The target was the NTP pyrophosphohydrolase MazG putative catalytic core domain-containing protein from Clostridium bornimense.

Target sequence: MDNKELVEVVDKAIEYCDKLEKAISNGAELFRSDKIADGSKLLLEILDAIQWVIDVAAGTKDLQTSKVDIEDVNEKLKLAIEAFENSDYNLLGDVLEYEVLEGTSNIKTSLQTVKKNK

Starting nanobody, numbered sequentially along the chain: QVQLQESGGGLVQPGGSLRLSCAASGLTVSSYNMGWFRQAPGKEREFVAMIFRSSLFTDYADSVKGRFTISRDNGKNTVYLQMDSLKPEDTAVYYCAAGENTYSATTNPSYYSSWGQGTQVTVSS

Folding the sequences together gives this model.
Amino acid sequence: MDNKELVEVVDKAIEYCDKLEKAISNGAELFRSDKIADGSKLLLEILDAIQWVIDVAAGTKDLQTSKVDIEDVNEKLKLAIEAFENSDYNLLGDVLEYEVLEGTSNIKTSLQTVKKNK
Amino acid sequence: QVQLQESGGGLVQPGGSLRLSCAASGLTVSSYNMGWFRQAPGKEREFVAMIFRSSLFTDYADSVKGRFTISRDNGKNTVYLQMDSLKPEDTAVYYCAAGENTYSATTNPSYYSSWGQGTQVTVSS
């Protein structure tokens, strides 16, 4: 992928981060409200979507002036997956709202620093 | 063997509606980025719409925003394109495509590995 194409993908990823943040907040609400079936369906969509924006951030890291910490984001996702596997849905709601949402916001911030001249 | 089969094309008057279907076999539509592209005579194949593997993300060409809607029915392993307020410039062969869920430019046809045979849409008075 050439540099122009990567920048275009970055702009899309920034837009998608906004949608992803809303979905994460909705997921946290669902799990805290004991709506586990709906929350679980949304969580699967979130995990797949967040992986795509993580991949964009990883592939464009050299262009970012404030570089994303991918390992930190992956650790936050691990906390959510562990809470889900343990059926700790109150913890999962907290992890989504305070860890995964922050990780998504950090990805968006780093993508917004991608150099777009040249 | 992957097969994508489009249907639902035809002749329609300006302002009319059509719904295209893309039935898949040999792949699961919920595991791929699914897209619609179109090609008019003498033109390059152009992006129309796509739905990501995650249904949280959809995208549309500017020329069809607000008029076309992509959707997916996982139970029927089928992707749809609802086309409303059709215009003569929408006349083209419409292709369904499947691509891996990579971070590449998903509006670029070169990132889709499986393609249907196409269905003709003609918008004419």

All structures and binding effects described here came from computation rather than experiment.

Round 1 tried F57R in the binder's CDR2, and predicted binding was far weaker. The phenylalanine had rested against target Y16, A49, W52 and V53, a largely hydrophobic patch of helical surface. With arginine, the complex could not be modelled reliably, probably because a charged group is costly to bury among such residues. The starting design remained the running best.

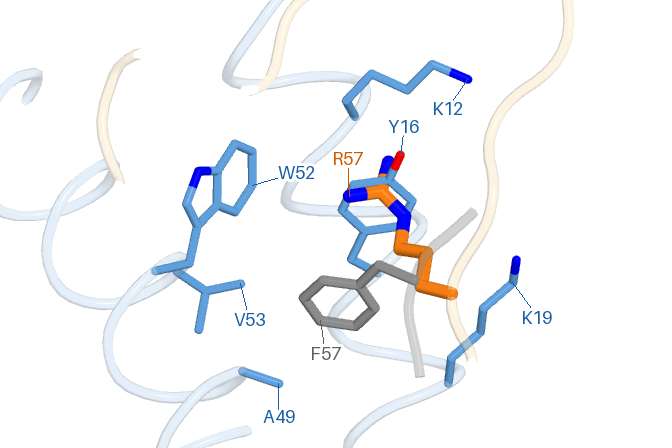
F57R laid onto the earlier design's pose, with the old side chain in gray, the new one in orange, and target K12, Y16, K19, A49, W52 and V53 in blue. Only one of the repeated predictions is pictured each time, with dashes for its possible hydrogen bonds; the text counts only contacts that most of the models share.

In round 2, the CDR3 replacement N101G was predicted to impair binding and was dropped. The asparagine had only grazed target D48 and W52. Glycine grazed target D55 instead, and binder Y103 gained contact with target V9. These contacts did not explain the loss, though glycine may have made the loop too flexible.

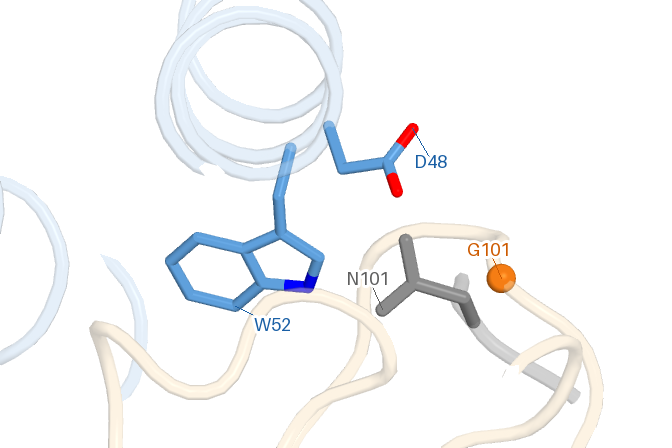
N101G, shown with target D48 and W52.

Round 3 returned to CDR2 with F57L, and computed binding went up. Leucine kept the packing against target Y16 and A49 but gave up the ring's contacts with target W52 and V53. Touching more residues is not always an advantage, and the smaller, still hydrophobic side chain may have fitted the space more comfortably. F57L was carried forward in the new running best.

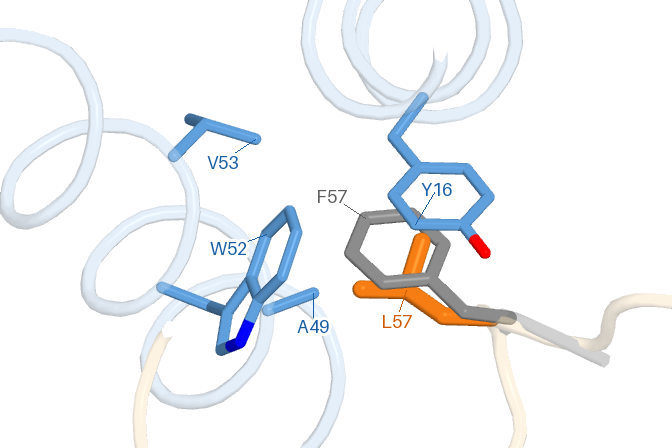
F57L, shown with target Y16, A49, W52 and V53.

With N108D in CDR3, round 4 gave much weaker predicted binding. The asparagine had formed a hydrogen bond to target E5, whereas aspartate made no lasting contact, and the hydrogen bond from binder T107 to target E8 also disappeared. An amide can donate a hydrogen bond to glutamate, but a charged carboxylate cannot, and it was probably repelled by this acidic stretch of helix. The binder kept N108.

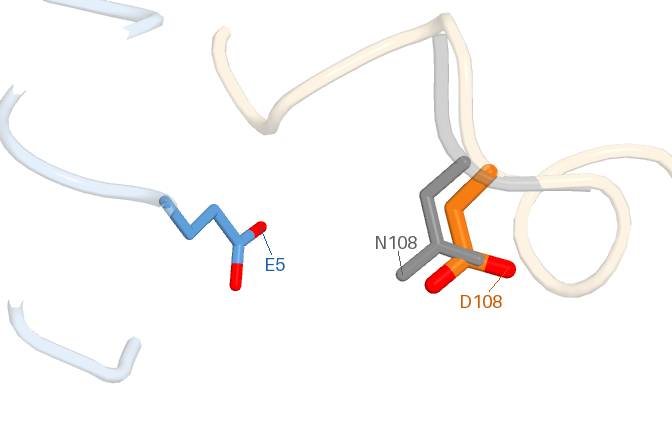
N108D, shown with target E5.

Round 5 tested T106S, also in CDR3, and computed binding went down. Threonine had brushed target E8, while serine had no stable partner on the target; elsewhere, binder S55 gained a hydrogen bond to target E45. These small shifts offered no clear explanation, although threonine's branched side chain may have helped shape the loop. The running best was unchanged.

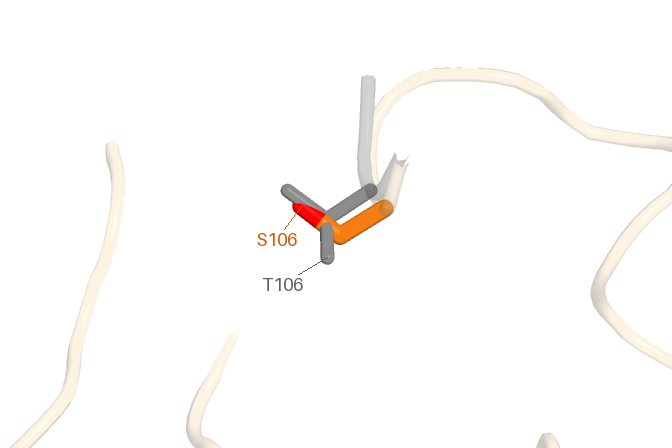
T106S, with no target residue near enough to be drawn.

The replacement in round 6, D59W in CDR2, was predicted to impair binding severely. The aspartate had lain against target K12 and formed a salt bridge with it. The tryptophan variant had no dependable bound arrangement. Loss of the charge pair, the bulk of the new ring, or both could have been responsible, and aspartate was retained.

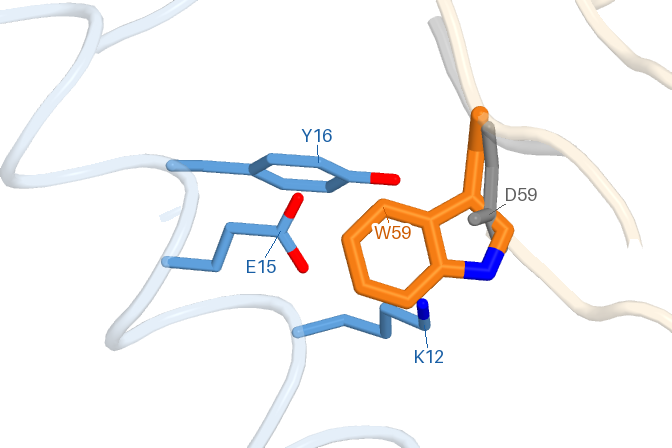
D59W laid onto the earlier design's pose, with target K12, E15 and Y16.

Round 7 introduced L57W in CDR2, and computed binding fell sharply. Where leucine had fitted against target Y16 and A49, tryptophan left the binder without a convincing placement. Since leucine had also outperformed phenylalanine, the likely lesson was that this site had limited room for a large ring. Leucine stayed.

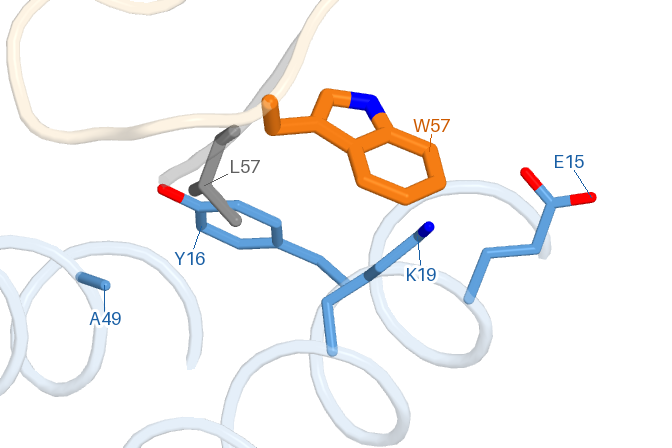
L57W, shown with target E15, Y16, K19 and A49.

In round 8, L56Q changed the neighbouring CDR2 residue, and predicted binding was far weaker. This leucine had nestled among target A23, L42, E45, I46 and A49, a mostly nonpolar pocket formed by helical residues. Glutamine gave no trustworthy model of the complex and was discarded. It is similar to leucine in size, so the trouble probably lay in burying its polar amide.

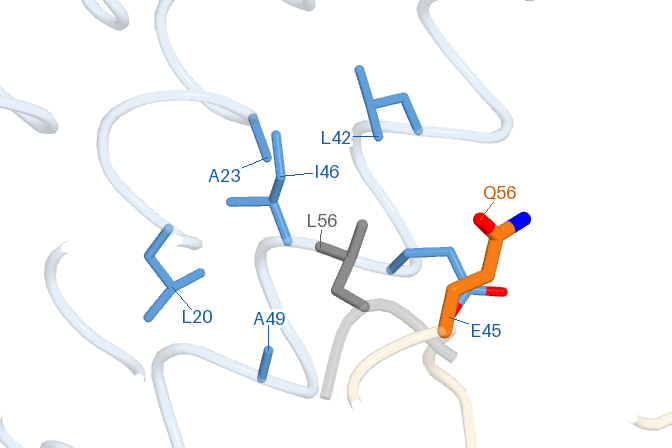
L56Q laid onto the earlier design's pose, with target L20, A23, L42, E45, I46 and A49.

Round 9 tried L57G in CDR2, which was predicted to impair binding greatly. Leucine's packing against target Y16 and A49 gave way to glancing contact with target Y16 and K19. Removing the side chain probably left a gap and may also have loosened the loop. Leucine was kept, as the position appeared to need a hydrophobic group of intermediate size.

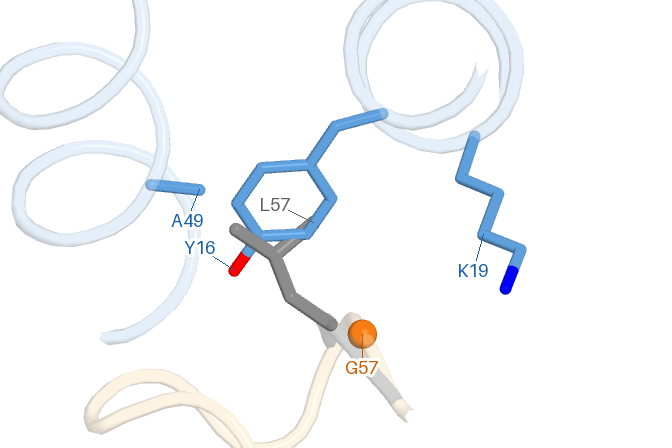
L57G, shown with target Y16, K19 and A49.

For L56R, the CDR2 replacement of round 10, computed binding went down steeply. Leucine's contacts with target A23, L42, E45, I46 and A49 were exchanged for a complex too uncertain to interpret. Arginine could in principle have paired with target E45, but as with glutamine, the pocket's apparent preference for a nonpolar side chain seemed to dominate. The running best stood.

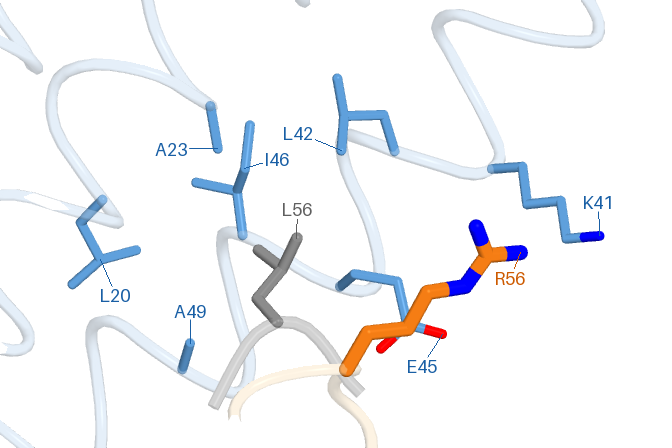
L56R laid onto the earlier design's pose, with target L20, A23, K41, L42, E45, I46 and A49.

Round 11 made S54D in CDR2, and predicted binding was weaker. Serine had hydrogen-bonded to both the side chain and the backbone of target E45, and through its own backbone to target D48. Aspartate still lay against target D48 and A49, but it lost those bonds and brought a negative charge close to that of D48. Binder S55 also lost its backbone hydrogen bond to target E45. Repulsion and the broken network probably outweighed a new contact between binder L57 and target K19, and serine was retained.

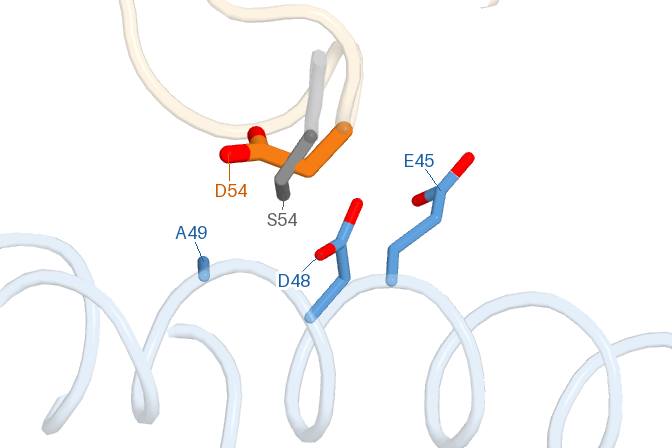
S54D, shown with target E45, D48 and A49.

In round 12, A105P in CDR3 was predicted to improve binding. Alanine had packed only against target E5, whereas proline also reached target M1 and V9. Its ring offered more nonpolar surface to the target's N-terminal region, and its restricted backbone may have steadied the loop. A105P joined F57L in the running best.

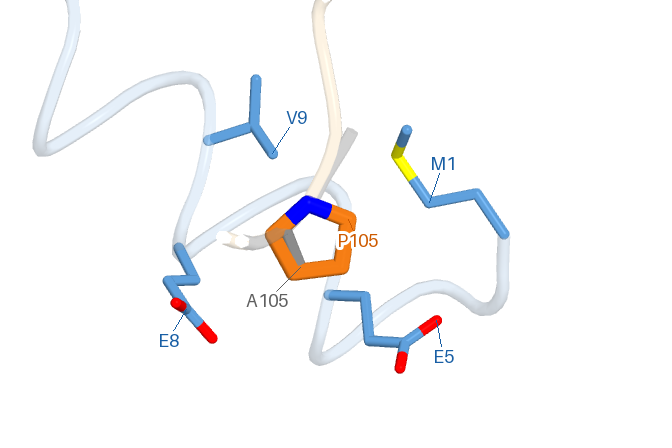
A105P, shown with target M1, E5, E8 and V9.

Round 13 changed the same position with P105H, and predicted binding became much weaker. Histidine touched target E5 and hydrogen-bonded to it through both side chain and backbone, but lost proline's contacts with target M1 and V9. In CDR2, binder L57 gained contact with target W52, while binder L56 parted from target L42. The new hydrogen bonds apparently could not make up for proline's nonpolar fit or rigidity, and proline stayed.

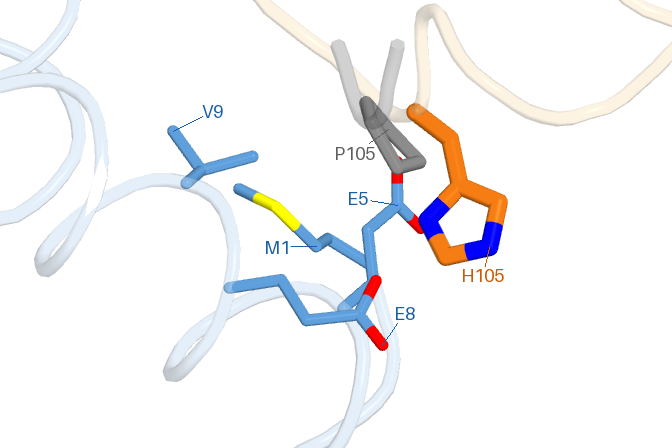
P105H, shown with target M1, E5, E8 and V9.

Y103L followed in round 14, and computed binding went down. This CDR3 tyrosine had spanned target M1, W52, D55 and V56. Leucine kept the rest of that patch but no longer reached M1, suggesting that the longer aromatic side chain covered the surface better. The replacement was not adopted.

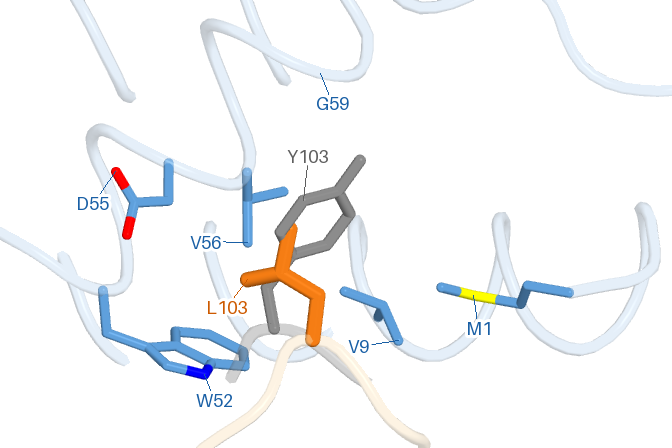
Y103L, shown with target M1, V9, W52, D55, V56 and G59.

Round 15 moved to CDR1 with N33L, and predicted binding was stronger. Neither asparagine nor leucine made persistent contact with the target, so the effect was presumably indirect, perhaps through the seating of the neighbouring loops. Binder S55 gained a hydrogen bond to target E45, and binder L56 and L57 gained packing against target A49 and W52, respectively. In exchange, binder L56 lost touch with target L42, and binder T102 lost its backbone hydrogen bond to target W52. N33L was added to the running best.

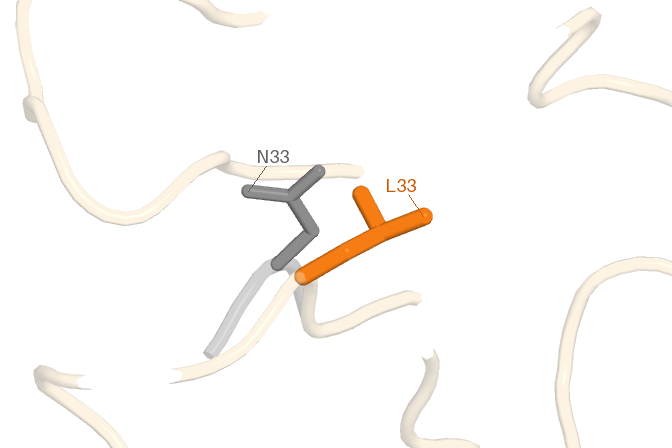
N33L, with no target residue near enough to be drawn.

In round 16, N101H in CDR3 was predicted to impair binding heavily and was set aside. Asparagine had only skimmed target D48, and histidine held no steady contact. The larger changes were in CDR2, where binder R53 lost its packing and salt bridge with target D48, and binder S54 lost its backbone hydrogen bond to the same residue. Together with N101G, this suggested that the asparagine supported the arrangement of the binding loops despite making little contact itself.

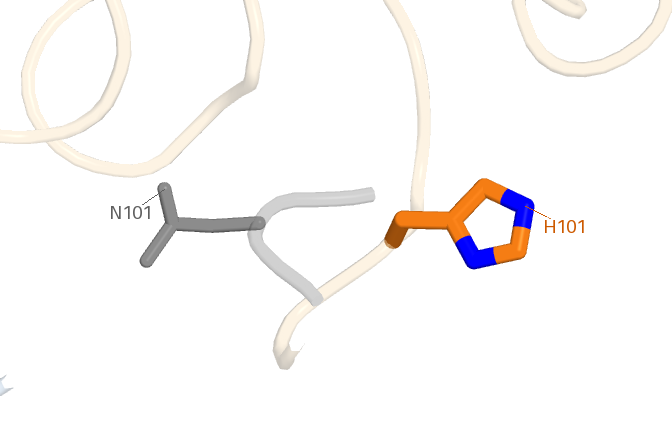
N101H, with the old binder laid onto the new pose and no target residue near enough to be drawn.

The best design overall was N33L+F57L+A105P. Its predicted binding was far stronger than that of the starting nanobody, and its interface was modelled with confidence.

Final sequence: QVQLQESGGGLVQPGGSLRLSCAASGLTVSSYLMGWFRQAPGKEREFVAMIFRSSLLTDYADSVKGRFTISRDNGKNTVYLQMDSLKPEDTAVYYCAAGENTYSPTTNPSYYSSWGQGTQVTVSS

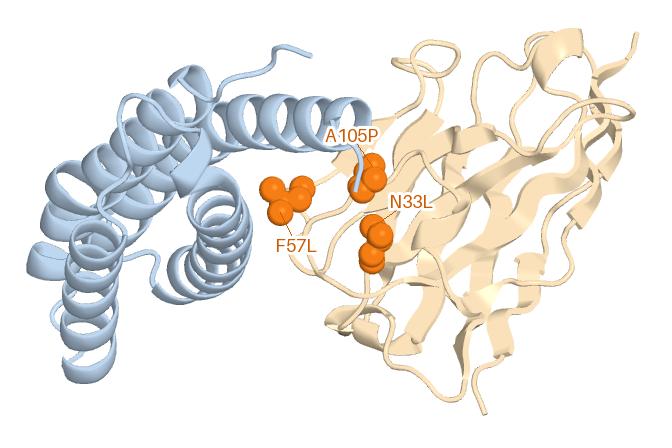
The whole final complex, with the target in pale blue, the binder in pale orange, and the side chains of N33L+F57L+A105P as orange spheres.

Against this target, the predictions favored a CDR2 built around two medium-sized hydrophobic side chains. Binder L56 sat among target A23, E45, I46 and A49, and binder L57 lay against target Y16, A49 and W52. Polar contacts surrounded them: the small hydroxyl-bearing S54 and S55 of the binder hydrogen-bonded to target E45, while binder R53 and D59 formed salt bridges with target D48 and K12, respectively. Binder F52 rested on target W52, and the backbone of binder T58 bonded to target Y16 and K19. Binder F52, R53, S55 and T58 were never varied, so their roles were inferred from the model alone.

In CDR3, the predictions favored an aromatic residue at 103, where tyrosine covered target M1, V9, W52, D55 and V56, and a compact proline at 105 against target M1, E5 and V9. Neutral hydrogen-bonding groups met the nearby acids, with binder N108 and Y111 engaging target E5 and binder T107 engaging target E8. With little or no direct contact, leucine at binder position 33, asparagine at 101 and threonine at 106 were also preferred over the alternatives tried.

The changes to avoid in the binder, by these predictions, were polar or charged side chains at 56, and charge, a large ring or no side chain at 57. Acidic residues at 54 or 108, which faced the target's own acids, were likewise disfavored, as were trading the salt bridge at 59 for bulk, shortening the side chain at 103, and exchanging proline's packing at 105 for a larger polar ring.